# Substitutions in a nanobody against plasmid maintenance system killer

The target was the bacterial protein plasmid maintenance system killer.

Target sequence: MIKSFADRDTERLFMGRKSRAIPEQARRRAQVKLAQLNRVESVEELARPPGNRLHKLSGDREGQWSVSINARYRICFLFEDGDAHDVEVTDYH

Starting nanobody, numbered sequentially along the chain: EVQLVESGGGLVQAGDSLRLSCTASGRTSRLSAMAWFRQAPGKEREFVSVIRLRGGSTDYADSVRGRFSISADSAKNTVYLQMNSLKPEDTAVYYCAVTSGRNTNRYRDPDGFYHWGQGTQVTVSS

Modelled complex:
């Protein structure tokens, strides 16, 4: 389950509210991915569908995972003991 | 969770200085930045300053650059805002905020932060 968010924009997006974390035309796709993240019991379940492009991050985001929303936006999060933490919708960098 | 307590607000005259502090407690190890925002009556909450907790880099709103200085004491989980050469236009409630987000482009937006303090009043009379 999702236990925490990194910022208010991501929390609003998950709650189905207006958010500046992602353009309006991509909000539904982001909410589908966030709902999947909230349902999984292991991070490996996020490898399906392949379009999630599930992978670990390095550098400034060492220890985080990434799930793709589209060509520009992703969900970054920590995954510990079946839960997602510091969930952040952000662009690729 | 994270709790934030601001202090140091008050009533001063134009040209005076104040130092605000904000202490974070609870689950603080994942925090990436701490910031000050302010809100004058009838206005939206506006960015004042931010410090990145890794590396210590800082940013300021143009209206306060050169007069205000943000710093952090990581041993105490505390951030400070030194406010010099205060003007009546600086009158506002000052809020401390924190984020664990790593997208620095969001650090001037209130919605790029998650946990907020209760605010401390700063009033600058002419």
């Amino acid at each position: 389950m999702i236990k925490s968010f990194a910022d208010r924009d991501t929390e609003r997006l998950f709650m189905g509210r207006k958010s500046r974390a992602i353009p309006e035309q991509a909000r539904r796709r982001a909410q589908v991915k966030l709902a999947q993240l909230n349902r999984v019991e292991s991070v490996e379940e996020l490898a399906r569908p392949p379009g999630n492009r599930l992978h670990k991050l390095s550098g400034d985001r060492e220890g985080q995972w990434s799930v793709s929303i589209n060509a520009r936006y992703r969900i970054c999060f920590l995954f510990e003991d079946g839960d997602a933490h510091d969930v952040e919708v952000t662009d690729y960098h | 969770e994270v709790q934030l307590v601001e202090s140091g607000g008050g009533l001063v005259q134009a040209g005076d200085s104040l130092r605000l502090s904000c202490t974070a407690s609870g689950r603080t190890s994942r925090l990436s930045a701490m910031a000050w925002f302010r809100q004058a009556p009838g206005k939206e909450r506006e960015f004042v300053s931010v410090i990145r907790l890794r590396g210590g880099s800082t940013d300021y709103a143009d209206s306060v650059r050169g007069r205000f200085s943000i710093s952090a004491d990581s041993a105490k989980n505390t951030v400070y805002l030194q406010m010099n050469s205060l003007k009546p236009e600086d009158t506002a409630v000052y809020y401390c905020a924190v984020t664990s987000g790593r997208n620095t482009n969001r650090y001037r937006d209130p919605d790029g932060f998650y946990h907020w303090g209760q605010g401390t009043q700063v009033t600058v009379s002419s």

All structures and binding effects described here were predicted by computation, and none was measured.

## D109T+F113P

When D109T+F113P was applied to the starting design, the first template, predicted binding weakened sharply. In the binder's CDR3, Asp109 had formed a salt bridge with target Arg20, and Phe113 a backbone hydrogen bond with target Arg8. The candidate could not be placed reliably on the target. Threonine lacks a charge, and proline constrains the backbone and has no amide hydrogen, so either could have been responsible.

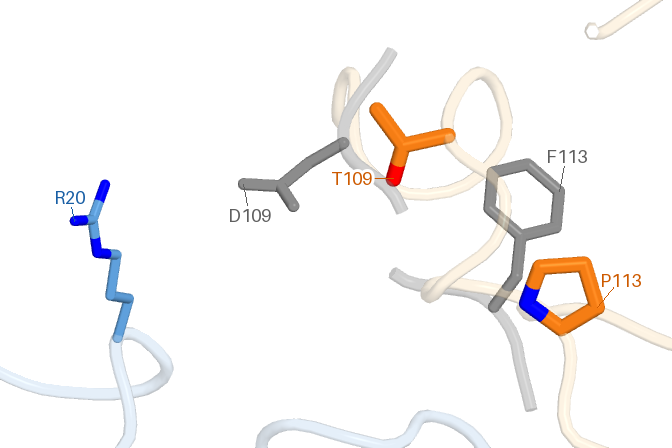
D109T+F113P with target Arg20, showing old side chains in gray, new ones in orange and target residues in blue. Throughout, dashed lines are the polar contacts of just the one model drawn; only those that persist from model to model count as bonds in the text.

## D111R

Computed for D111R: much weaker binding than the template. Binder Asp111, in CDR3, had made backbone hydrogen bonds with target Arg8 and Asp9 and a salt bridge with Arg12, all in a helix. No dependable complex emerged. Although Asp111 had lain near the like-charged Asp9, a long, positive replacement probably suited this arginine-rich spot poorly.

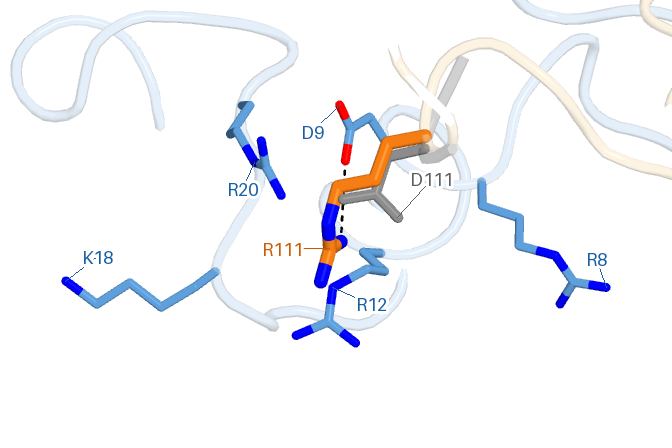
D111R with target Arg8, Asp9, Arg12, Lys18 and Arg20.

## R54Y+T99S+Y114Q

Applied to the template, R54Y+T99S+Y114Q was predicted to be highly detrimental to binding. Binder Arg54, in CDR2, had only grazed target Asp60. In CDR3, Thr99 had hydrogen-bonded to the backbone of target Ala6, while Tyr114 had rested against target Asp7, Arg8 and Glu11, hydrogen-bonding to the last two. The new binding position was uncertain. Losing the broad aromatic ring was a plausible cause, though it was not tested alone.

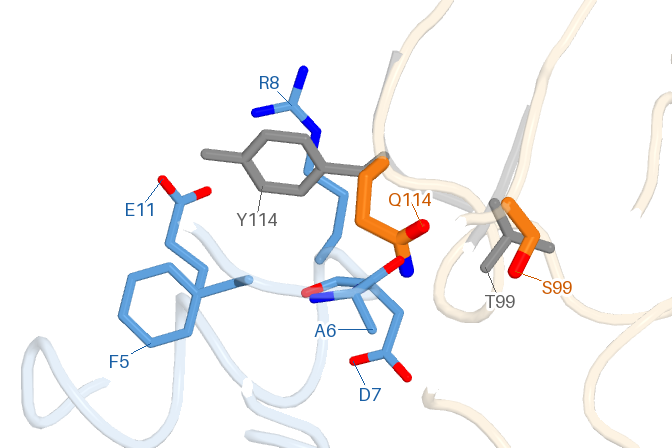
Y114Q and T99S, laid onto the earlier design's pose, with target Phe5, Ala6, Asp7, Arg8 and Glu11.

## R102Y+N103K+D111R

The R102Y+N103K+D111R candidate was predicted to engage the target far less strongly than the template did. In CDR3, Arg102 had contacted target loop residues Asp60 and Arg61, Asn103 had hydrogen-bonded to target Thr90, and both had made backbone hydrogen bonds to target Glu88. The model found no convincing arrangement. D111R had been very damaging alone, so little could be learned about the other two substitutions.

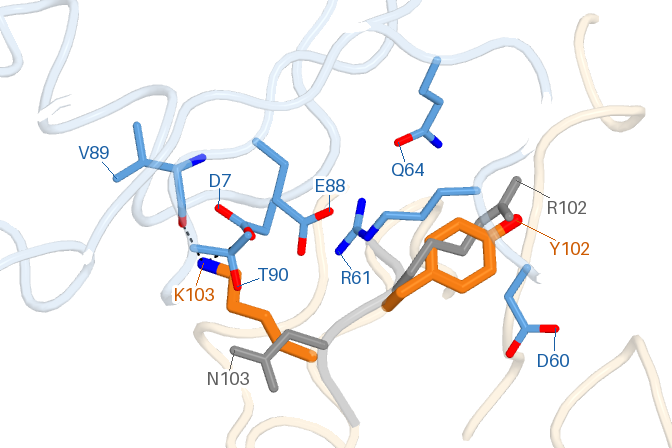
N103K and R102Y with target Asp7, Asp60, Arg61, Gln64, Glu88, Val89 and Thr90.

## F113M

With F113M, predicted affinity improved, and the candidate became the template. Binder Met113 kept the backbone hydrogen bond that phenylalanine had made with target Arg8. Elsewhere, binder Ser100 gained close contact and a backbone hydrogen bond with target Ala6. The benefit therefore seemed indirect: a flexible side chain may have let CDR3 settle better while preserving the amide hydrogen that proline lacks.

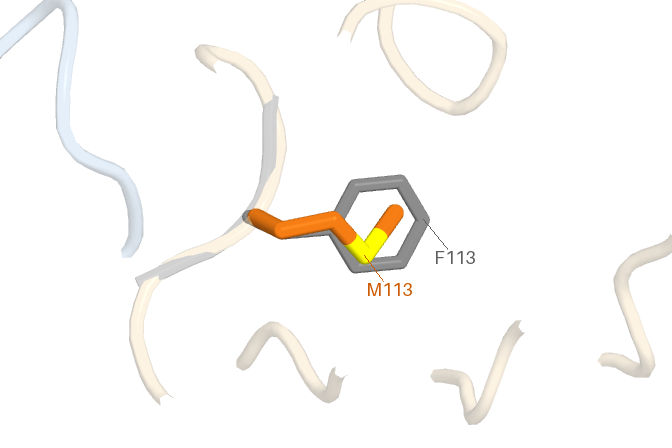
F113M, with no target residue close enough to be drawn.

## G101V+D109Y+D111E

When G101V+D109Y+D111E was applied, the expected hold on the target weakened greatly. Binder Gly101, in CDR3, had made only slight contact with target Ala6 and Glu88, while binder Asp109 and Asp111 had paired with target Arg20 and Arg12. The candidate's placement was unreliable. Tyrosine removed one charge, glutamate extended the other, and valine stiffened the loop, but their effects could not be separated.

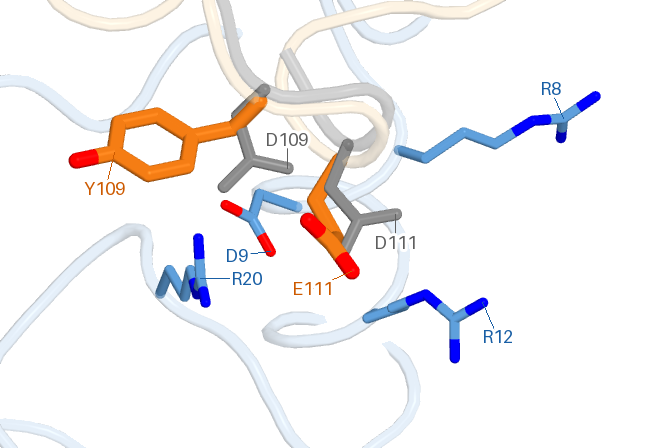
D111E and D109Y with target Arg8, Asp9, Arg12 and Arg20.

## S29A+R54K+G101R

Computed for S29A+R54K+G101R: tighter binding, and all three were carried into the template. Binder position 29, in CDR1, had no lasting target contact before or after, and Lys54 gave up the faint one with target Asp60.

Binder Arg101, however, lay against target Asp7 and Glu88, formed salt bridges with both, and hydrogen-bonded to target Thr90 and the backbone of Val89. Binder Arg106 and Tyr114 gained contact with target Arg20 and Phe5 respectively, while Asp111 lost its bridge to target Arg12. An arginine spanning two acidic residues was the likeliest source of the gain, although this candidate did not isolate it.

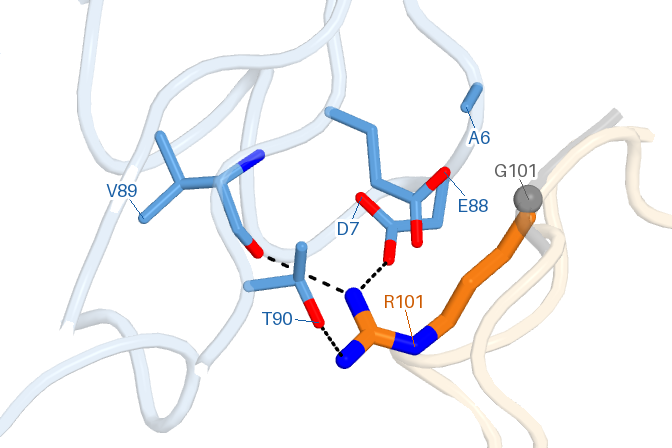
G101R with target Ala6, Asp7, Glu88, Val89 and Thr90.

## R101M

Applied to this template, R101M was predicted to be severely detrimental. Binder Met101 still lay against target Asp7 and Glu88 but made none of arginine's salt bridges or hydrogen bonds. Binder Asn103 and Asp109 also lost their links to target Asp91 and Arg20, although the Asp111 bridge to target Arg12 returned. Filling the space was apparently insufficient without arginine's charged, hydrogen-donating tip.

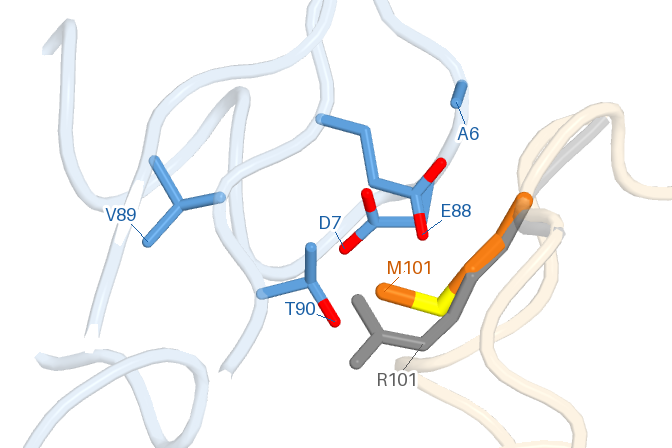
R101M with target Ala6, Asp7, Glu88, Val89 and Thr90.

## G112H

The G112H candidate was modelled as engaging the target much less strongly than the template did. Binder Gly112, in CDR3, had merely brushed target Asp7 and Asp9, and with histidine no trustworthy complex was obtained. Both neighbours of this glycine made backbone hydrogen bonds to the target, so a ring may have crowded that close approach or disfavored the loop's shape.

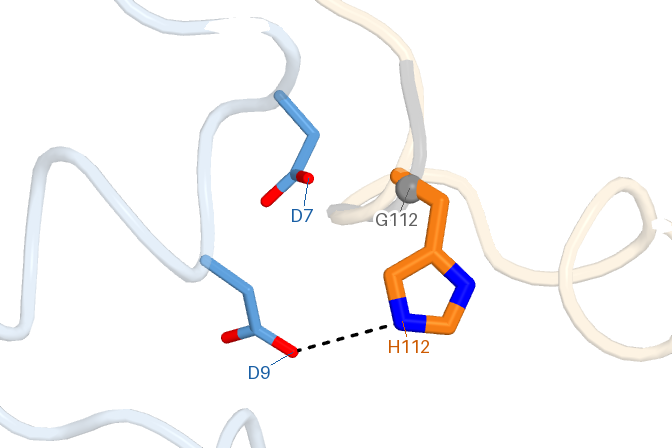
G112H with target Asp7 and Asp9.

## N105D+R106D+D111S

With N105D+R106D+D111S, predicted affinity worsened steeply. In CDR3, Asn105 had just reached target Asp91, Arg106 had bridged to target Asp9 and leaned on Arg20, and Asp111 had hydrogen-bonded to the target backbone. The binding position became unclear. Both new aspartates could have been repelled by nearby target aspartates, though serine at 111 may also have contributed.

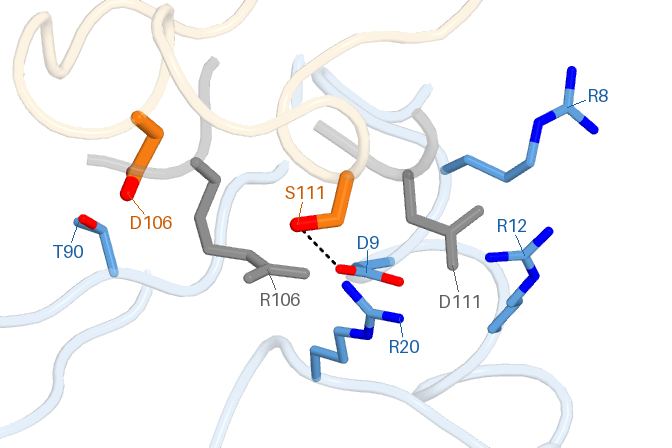
D111S and R106D with target Arg8, Asp9, Arg12, Arg20 and Thr90.

## R101T

When R101T was applied, modelled binding weakened greatly. Of arginine's network, binder Thr101 offered only a hydrogen bond to target Glu88. Binder Arg102 and Asn103 lost their backbone bonds to that glutamate, and Asn103 its bond to target Asp91, while Asp111 regained its bridge to target Arg12. A short, neutral side chain seemed unable to anchor this stretch of CDR3 as arginine had.

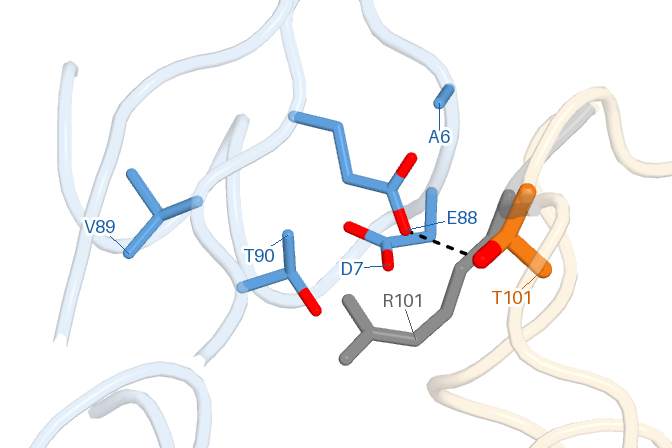
R101T with target Ala6, Asp7, Glu88, Val89 and Thr90.

## R101Y+R102Y

Computed for R101Y+R102Y: far weaker binding. The two binder arginines had together reached target Asp7, Asp60, Arg61 and the strand from Glu88 to Thr90. With tyrosines, the complex could not be modelled with confidence. Removing two positive charges from an acidic surface probably hurt, as might the added rings, but neither substitution could be blamed individually.

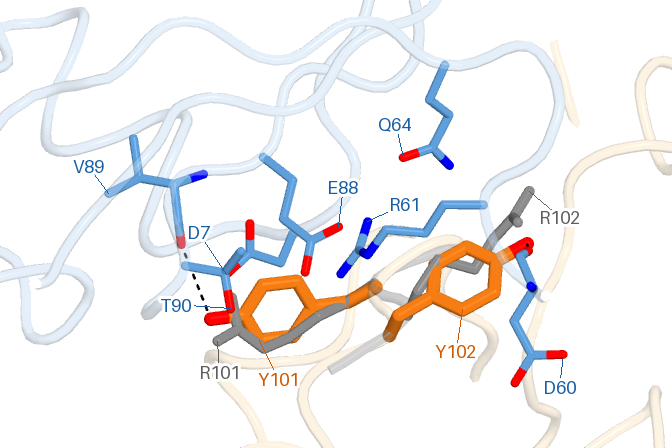
R101Y+R102Y with target Asp7, Asp60, Arg61, Gln64, Glu88, Val89 and Thr90.

## T99R+D111E

Applied to the template, T99R+D111E was predicted to be very harmful to binding. Binder Thr99 had hydrogen-bonded to the backbone of target Ala6, and Asp111 to that of target Arg8 and Asp9. No reliable placement resulted. Both replacements were longer and may have disturbed these close contacts. Preserving the negative charge at 111 was not enough in this combination.

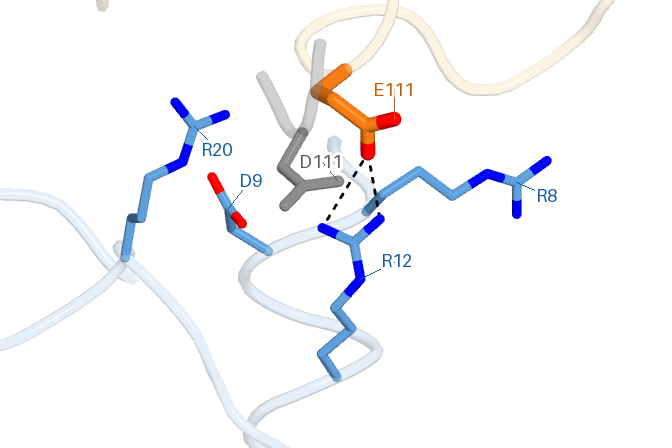
D111E with target Arg8, Asp9, Arg12 and Arg20.

## S100T+T104S

The S100T+T104S candidate was predicted to engage the target more strongly than the template did, and replaced it. In CDR3, Thr100 kept serine's contact and backbone hydrogen bond with target Ala6 and also rested against target Asp86. Binder position 104 had no persistent target contact either way. Binder Asp111 recovered its bridge to target Arg12 and Tyr114 added a hydrogen bond to target Arg8, while Arg30 lost a bridge to target Glu80. Threonine's extra methyl may have improved the fit, though an indirect effect of Ser104 remained possible.

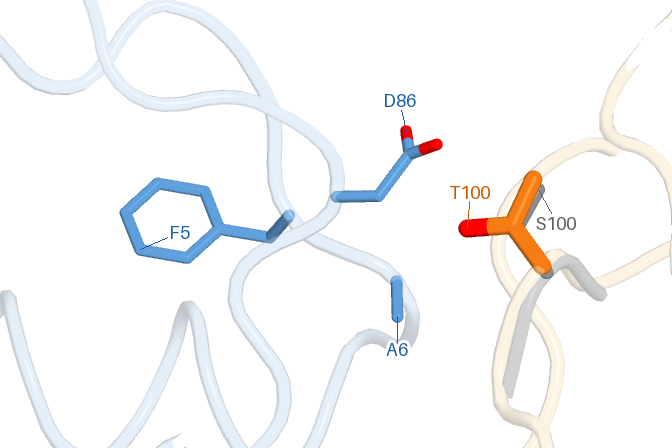
S100T with target Phe5, Ala6 and Asp86.

## R101S+D109F

With R101S+D109F, predicted affinity worsened. Binder Ser101 replaced arginine's network with a hydrogen bond to target Glu88, and Phe109 lost the salt bridge to target Arg20 without finding another partner. Binder Asn103 and Tyr114 also lost contact with target Asp91 and Ala6 respectively. Removing both charges plausibly caused the decline, but the contacts did not explain why it was milder than for R101T.

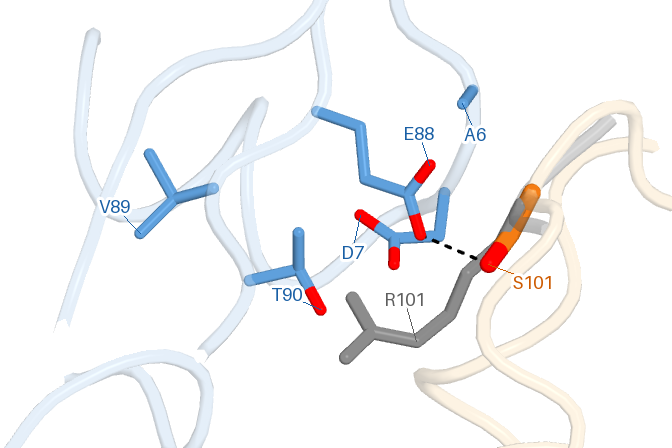
R101S with target Ala6, Asp7, Glu88, Val89 and Thr90.

## R102Y

When R102Y was applied alone, expected binding weakened. Binder Tyr102 kept arginine's contact with target Arg61 and backbone bond to Glu88, and added close contact and a hydrogen bond with target Asp60. However, binder Asp111 lost its bridge to target Arg12, and Tyr114 lost a hydrogen bond to target Arg8. The local gains may have been outweighed by these losses, or by removing a positive charge near acidic residues.

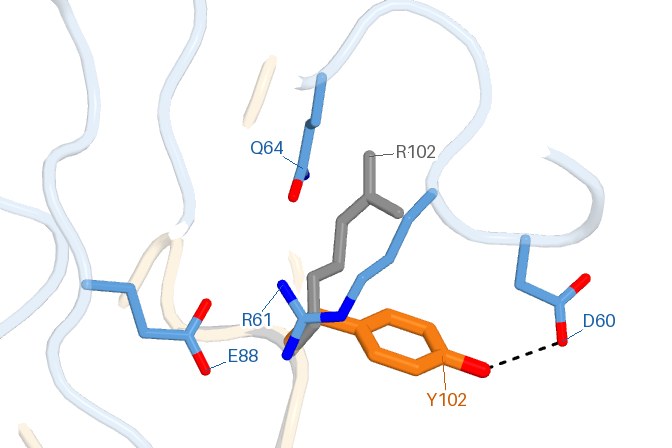
R102Y with target Asp60, Arg61, Gln64 and Glu88.

## R101N

Computed for R101N: much weaker binding. Binder Asn101 touched target Ala6 and Glu88 and hydrogen-bonded to Asp7, but lost the salt bridge to Asp7 and the bonds to Val89 and Thr90. Binder Arg102 gained contact with target Gln64, while Asn103 lost its backbone bond to target Glu88 and Arg106 drew away from target Arg20. Polarity apparently could not replace arginine's combination of reach and charge.

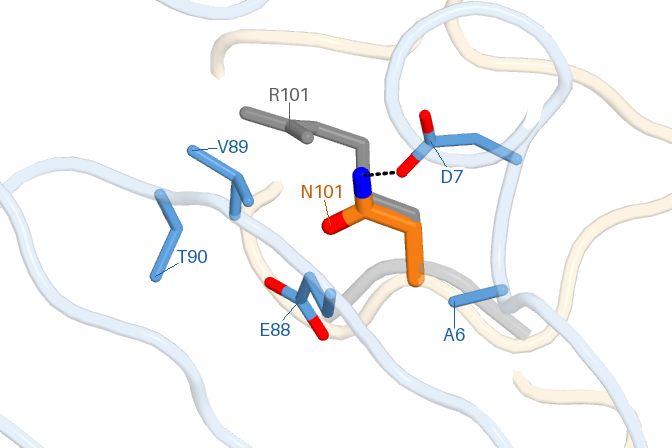
R101N with target Ala6, Asp7, Glu88, Val89 and Thr90.

## The final design

The best design carried S29A+R54K+S100T+G101R+T104S+F113M. Its interface was modelled with confidence, and it was predicted to bind far better than the starting nanobody.

Final sequence: EVQLVESGGGLVQAGDSLRLSCTASGRTARLSAMAWFRQAPGKEREFVSVIRLKGGSTDYADSVRGRFSISADSAKNTVYLQMNSLKPEDTAVYYCAVTTRRNSNRYRDPDGMYHWGQGTQVTVSS

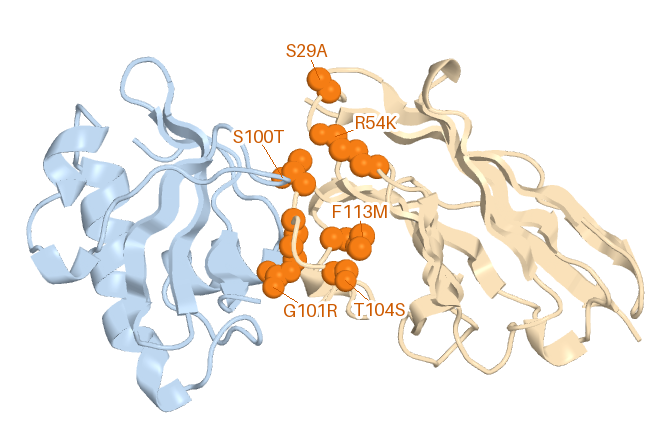
The whole final complex, with the target pale blue, the binder pale orange and side chains that differ from the start as orange spheres.

## What the predictions favored

CDR3 carried most of the modelled interface, helped by CDR1 Arg30 against target Leu78 and Asp86. The clearest preference was for arginine at binder position 101, reaching target Asp7, Glu88, Val89 and Thr90. Methionine, threonine and asparagine each fell far short there. Arginine was also preferred to tyrosine at binder position 102.

Around target Arg8, the predictions favored aspartate at binder position 111, glycine at 112 and methionine at 113. The best design also used small hydroxyl-bearing residues at 99 and 100 near target Ala6, Asn103 bonding to target Thr90 and Asp91, and aromatic Tyr114 across target Phe5 to Glu11. Binder Arg106 and Asp109 supplied opposite charges for target Asp9 and Arg20. These latter positions were only changed in combinations, so their requirements were less certain.

The predictions argued against a neutral residue in place of binder Arg101, charge reversal at 111 and bulk at 112, and more tentatively against proline at 113 or acidic residues at 105 and 106. They favored complementary charges on a CDR3 whose backbone stayed close to the target.